Target, limonene-1,2-epoxide hydrolase: MTNNKRTIQKYMEGFRETDREKIQSCLTDDVEWEIPGLFHSRGRAAFNNHIVDPGFAGNPIISVTRMTEENDVVIAEGTVLATREDGTSLPLAFCDVFELENGKIRRLTSYLMETGKPASCSGV

Starting binder, a nanobody (VHH): QLQLVESGGGLVQAGGSLRLSCTASGSKGSLGWFRQGPGKEREFVAVIFGGNGETYYVDSVKGRFTISRDNAKNTLYLQMNSLKSEDTAVYYCAALFFTLGPVPYWGKGTRVTVSS

The site combined hydrophobic strand and helix residues with a more polar rim. Numbering here is sequential along each chain, with no antibody scheme applied. In the starting model, the binder's CDR3 loop placed L100 among target M12, F15, I62, V80 and F94, and F98 against target F39, H50 and D53. Binder framework residues F34 and F44 covered target L38 and F39. At the rim, binder N52 and E54 hydrogen-bonded to target N49, and binder Y105 to target R84 and E114.

Every binding outcome below, like every structure, came from prediction rather than measurement. Each mutant was made from, and compared with, the best design up to that point, called the parent sequence.

With mutant G29Y, predicted target binding was greatly diminished. Binder G29 had only brushed the target loop at D53, P54 and G55, and the tyrosine version could not be placed reliably. A ring may have been too bulky there, or the backbone may have needed glycine's flexibility.

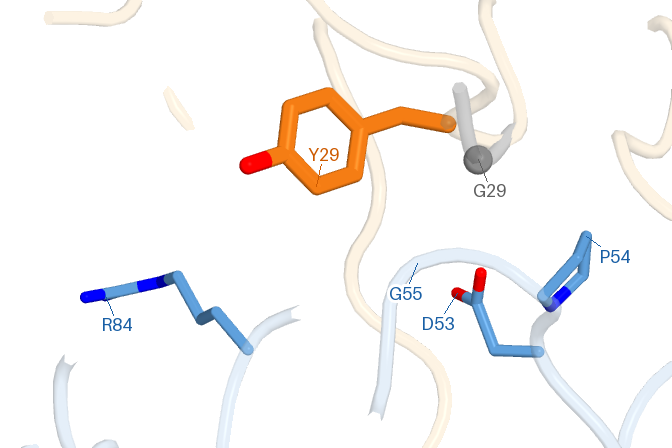
G29Y near target D53, P54, G55 and R84, with the old side chain in gray, the new one in orange and target residues in blue. The close-ups each come from a single predicted structure, whose polar contacts are dashed; a bond that most other predictions lack is treated as absent in the text.

Once G26Y, G50E and G101E were combined, binding was expected to fall far below that of the parent sequence. These glycines had made glancing contact: binder G26 with target E85, G50 with target P54, and G101 with target W33 and L112. No dependable pose emerged. Putting a charge into the hydrophobic surroundings of position 101 was a plausible cost, though it could not be separated from the other substitutions.

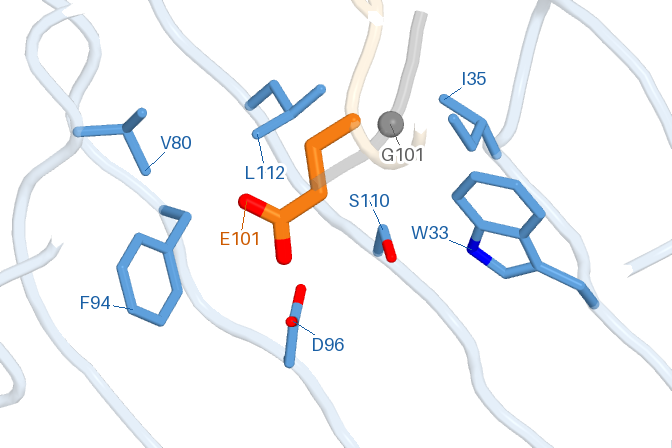
G101E among target W33, I35, F94, D96 and L112.

For the F98Y variant, the predicted strength of binding shrank. Binder F98 had rested against target F39, H50 and D53, with a backbone hydrogen bond to D53. Tyrosine adds only a hydroxyl, yet the placement of the binder became uncertain. That polar tip may have been awkward to accommodate at the end of a closely packed ring.

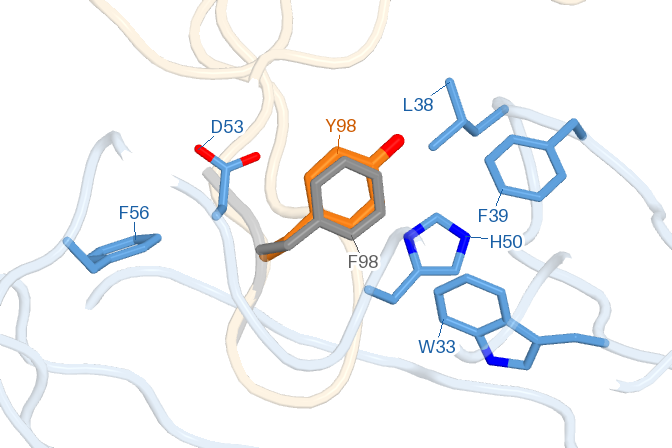
F98Y with target W33, F39, H50 and D53.

Following G50A, T99I and V103I, the nanobody was predicted to bind more weakly. Binder T99 had lain against target F56, V80 and L92, binder V103 against target L92 and L112, and binder G50 just within reach of target P54. Each substitution added bulk, so crowding was possible, but the model was too uncertain to show where.

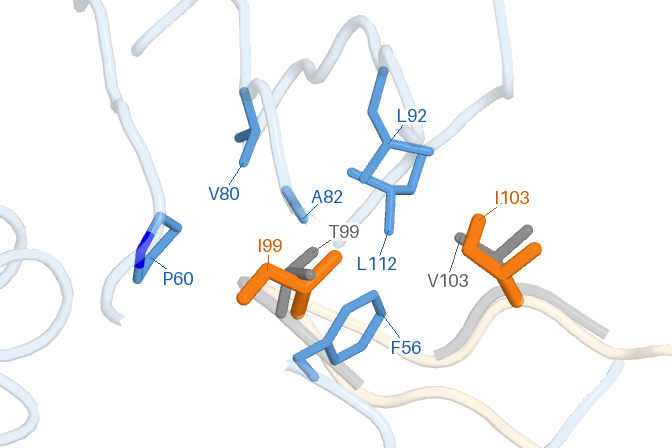
T99I and V103I with target F56, V80, L92 and L112.

Mutant L96Y showed sharply diminished binding in the prediction. Binder L96 had only grazed target L38 and D53, and the mutant had no trustworthy pose. Such light contacts did not explain so large a loss, although the leucine may have helped shape the base of CDR3.

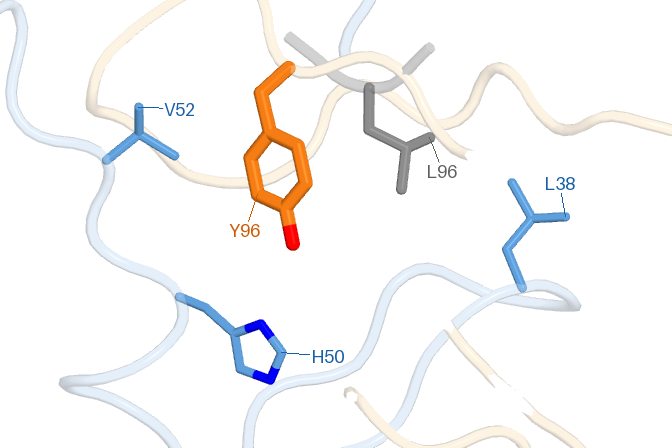
L96Y near target L38, H50 and V52.

With E54S in place, binding was expected to decrease relative to the parent sequence. Serine kept the hydrogen bond to target N49, and the visible changes lay elsewhere. Binder Y56 gained packing and a hydrogen bond to the backbone at target H40, while binder Y105 lost its hydrogen bonds to target R84 and E114. That exchange may have been unfavorable.

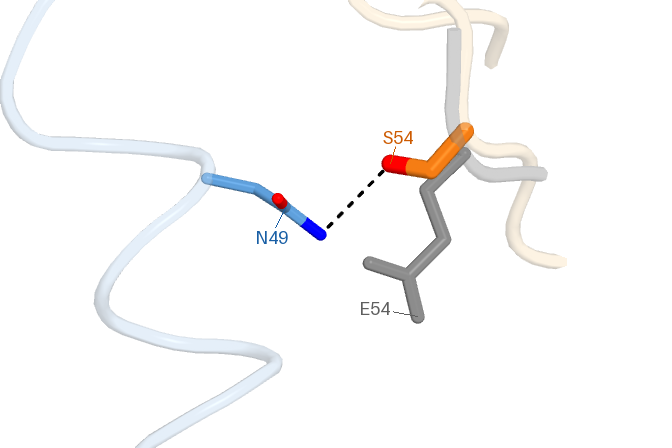
E54S beside target N49.

For the variant carrying F98E, L100G and Y105F, computed binding strength dropped steeply. The substitutions replaced the ring beside target F39 and H50 with a charge, removed the leucine from the pocket around target F15 and F94, and deleted the hydroxyl suited to bonding with target R84 and E114. Any of these could have hurt, and the complex could not be modelled with confidence.

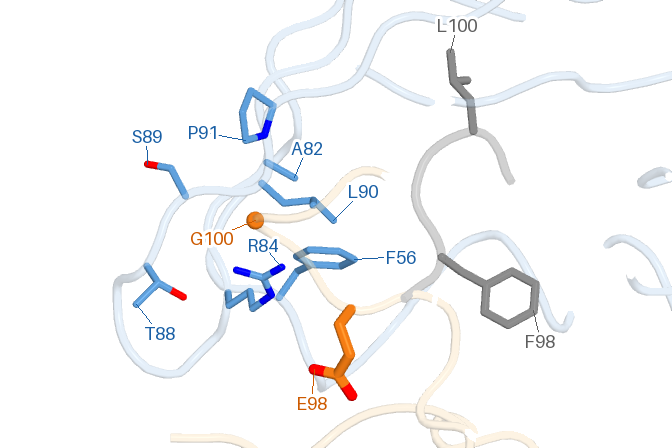
L100G and F98E, with the variant laid onto the earlier design's pose, near target F56, A82, R84 and L90.

Following S27Y, E54A and F97Y, the binder was predicted to hold the target more strongly. Binder S27 had lacked a steady contact, whereas Y27 lightly touched target D53, G55 and E85. Binder A54 gave up the hydrogen bond to target N49, and Y97 stayed against target F56 and R84 but no longer L90. These contacts offered no clear explanation, and no single substitution could be credited. All three entered the parent sequence.

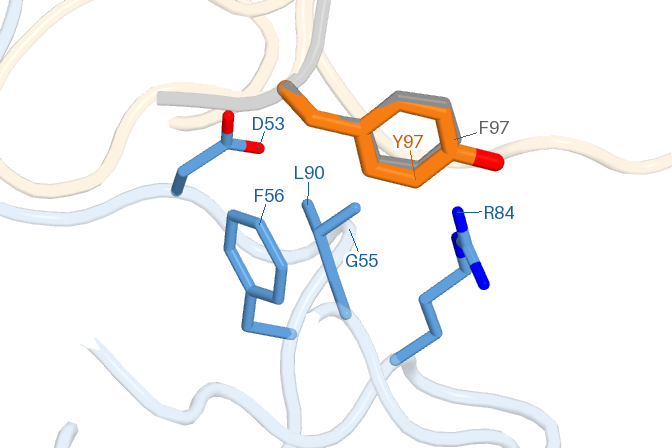
F97Y with target D53, G55, F56, R84 and L90.

In mutant P102A, predicted target binding was enhanced. Binder P102 had contacted target I35 and L38. Alanine kept only I35, but binder F98 now reached that residue too. Removing proline's ring may have let CDR3 settle more comfortably against the target strand. The substitution was carried forward.

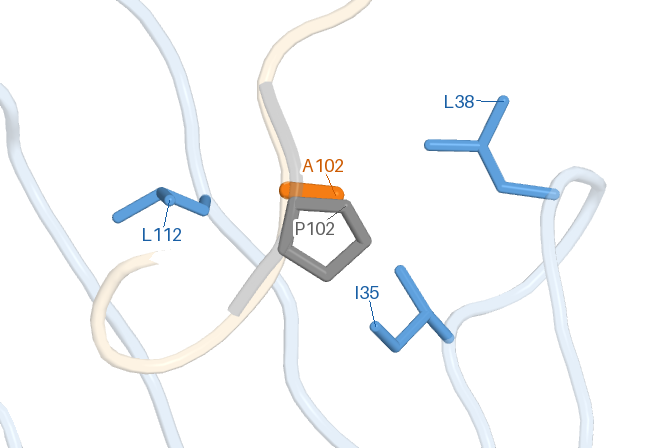
P102A beside target I35, L38 and L112.

Once G29E, A54Y and G101A were introduced, binding was expected to decrease greatly. Binder G29 had skimmed target D53, P54 and G55, binder A54 target N49, and binder G101 target W33, I35, S110 and L112. No reliable arrangement was found for the mutant. The loss echoed earlier mutants that replaced these glycines, though the tyrosine could also have contributed.

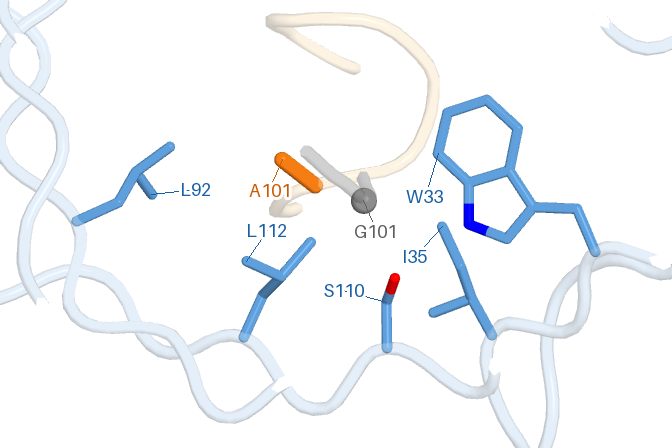
G101A among target W33, I35, L92, S110 and L112.

For the Y56M variant, the modelled strength of binding grew. In the parent sequence, binder Y56 lay against target F39 and A46 and hydrogen-bonded to N49. Methionine contacted target F39 and S41, while binder N52 gained packing against target N49. A slimmer, flexible side chain may have fitted this strand well enough to outweigh the lost hydrogen bond. M56 joined the parent sequence.

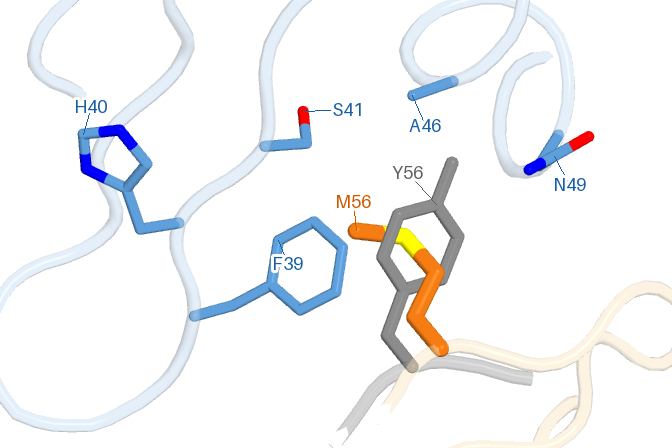
Y56M with target F39, H40, S41, A46 and N49.

Following G101M, the nanobody bound more weakly in the prediction. Where glycine had merely brushed target W33, I35, S110 and L112, methionine pressed against F94 and L112. Binder S30 and F98 gained contacts with target D53, and binder V103 with target L90. However, packing was lost between binder N52 and target N49, binder Y97 and target L90, and binder F98 and target I35. Making room for the side chain apparently disturbed a better fit.

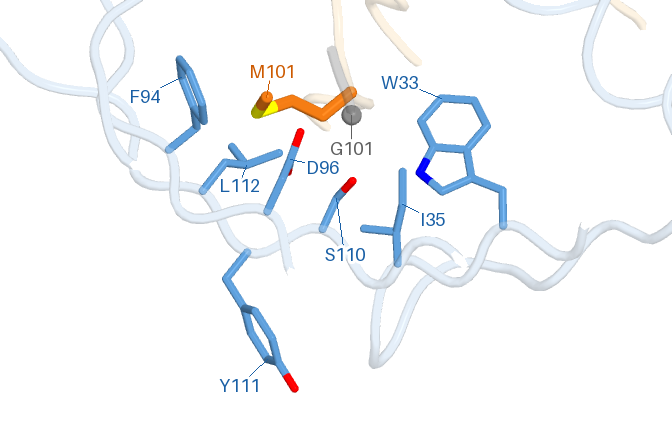
G101M among target W33, I35, F94, D96 and L112.

Mutant G101I left computed binding severely diminished. Isoleucine met target L92 and L112, and binder S30 and F98 again gained contacts with target D53, while the same packing was lost as with methionine. The contacts alone did not explain the larger penalty. Branching next to the backbone may have been harder to accommodate than a flexible chain.

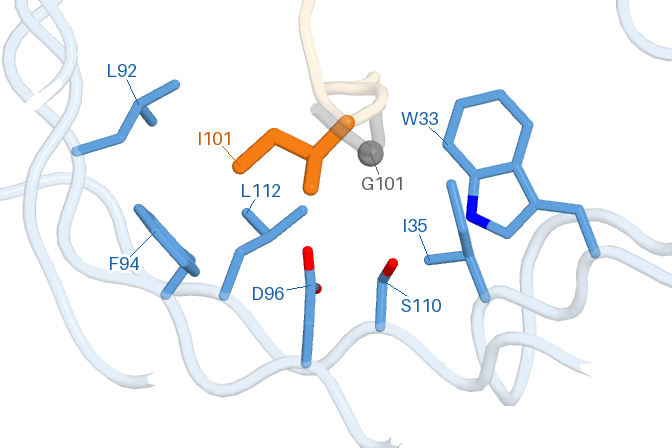
G101I among target W33, I35, L92, F94 and L112.

With L96D, F98L and G101V together, binding was expected to drop far below that of the parent sequence. The pose shifted. Binder D96 touched target F56 and formed a salt bridge with R84, and binder V101 lay against target F56, L90 and L92. Binder L98 met target F39 and H50, without the phenylalanine's hold on W33, I35 and D53, and binder Y97 left target F56 and R84. The new salt bridge evidently did not compensate for the rearrangement.

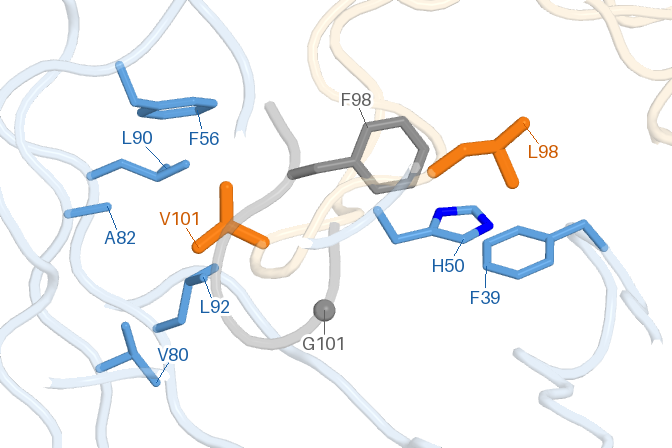
F98L and G101V, with the old binder laid onto the new pose, near target F39, H50, F56, L90 and L92.

For the Y97F variant, predicted binding strength persisted at about the same level. Phenylalanine kept the packing with target F56 and R84, though not the L90 contact that tyrosine had by then regained. The hydroxyl seemed to matter little, hinting that the earlier gain with F97Y owed more to its companions at binder positions 27 or 54, although the background had since changed. The parent sequence kept Y97.

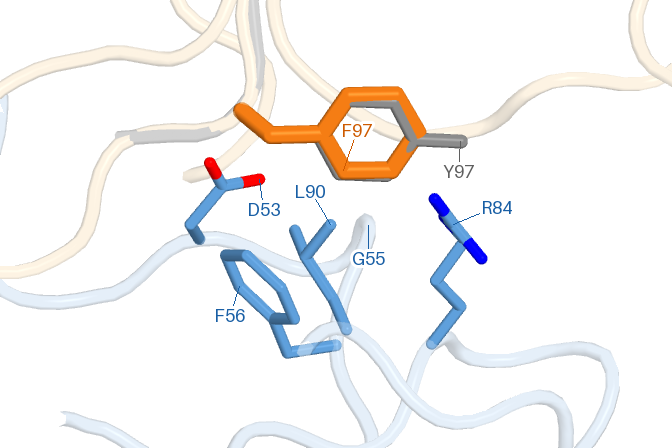
Y97F with target D53, G55, F56, R84 and L90.

Following F98Y, now in the updated parent sequence, the binder was again predicted to bind more weakly. Tyrosine retained target H50 and the backbone hydrogen bond to D53, but leaned on F39 and D53 in place of W33 and I35. Binder N52 also lost its packing against target N49. The hydroxyl probably steered the ring away from a hydrophobic patch that suited phenylalanine.

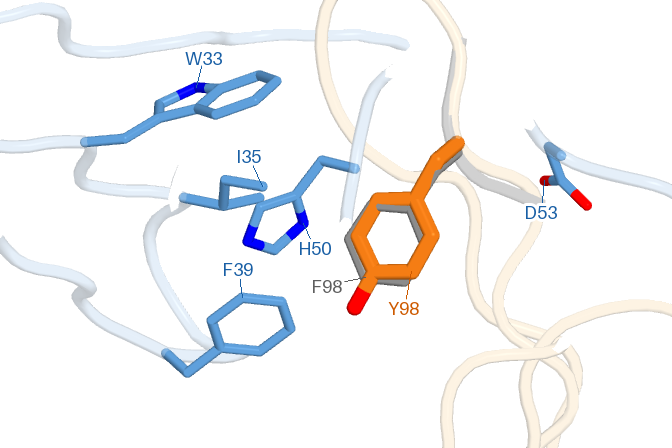
F98Y with target W33, I35, F39, H50 and D53.

In the mutant combining G51N, F98G and L100I, modelled binding was greatly diminished. Binder N51 added hydrogen bonds to the target backbone at N49 and V52, and binder S30 bonded to target D53. Yet binder G98 had no side chain to cover target W33, I35 and H50, and binder I100 reached only target V80 in the pocket that leucine had filled. Lost hydrophobic packing likely outweighed the polar gains, though each substitution's share was unknown.

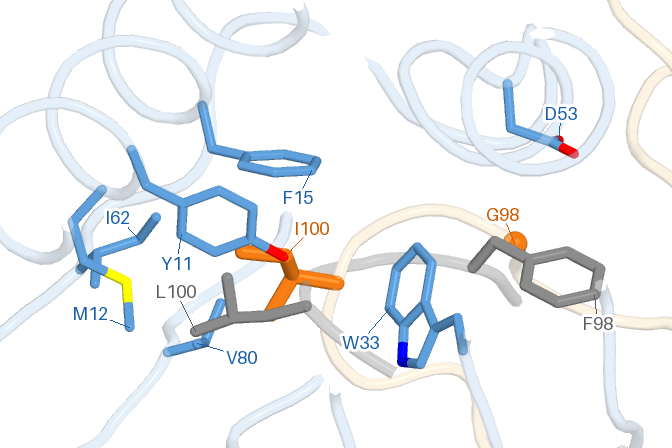
L100I and F98G with target M12, F15, W33, D53, I62 and V80.

The best design overall carried S27Y, E54A, Y56M, F97Y and P102A. It had a confidently modelled interface and was predicted to bind far better than the starting nanobody.

Its sequence: QLQLVESGGGLVQAGGSLRLSCTASGYKGSLGWFRQGPGKEREFVAVIFGGNGATMYVDSVKGRFTISRDNAKNTLYLQMNSLKSEDTAVYYCAALYFTLGAVPYWGKGTRVTVSS

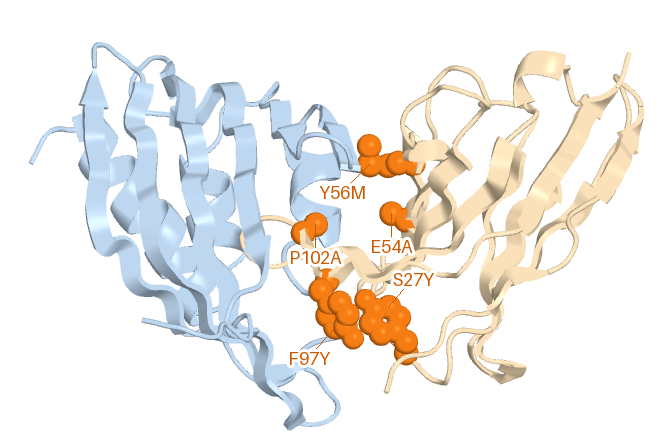
The whole final complex, with the target in pale blue, the binder in pale orange and the side chains that differ from the start as orange spheres.

Against this target, the predictions favored a hydrophobic CDR3 of closely matched shape. Binder L100 filled the pocket of target M12, F15, I62, V80 and F94, although it was only ever replaced alongside other residues. Binder position 98 favored phenylalanine against target W33, I35 and H50, with even tyrosine doing worse. Glycine was best at binder 101, alanine beat proline at 102, and either tyrosine or phenylalanine served at 97 against target F56 and R84.

Around that core, the favored design covered target L38 and F39 with nonpolar side chains at binder F34, F44, F49, M56, P104 and W106, and met target L92 and L112 with binder V103. It kept hydrogen bonds from binder N52 to target N49 and from binder Y105 to target R84 and E114. The predictions argued against large rings at binder 29 and 96, added bulk at 101, and trading the packing at 98 and 100 for extra polar contacts at the rim.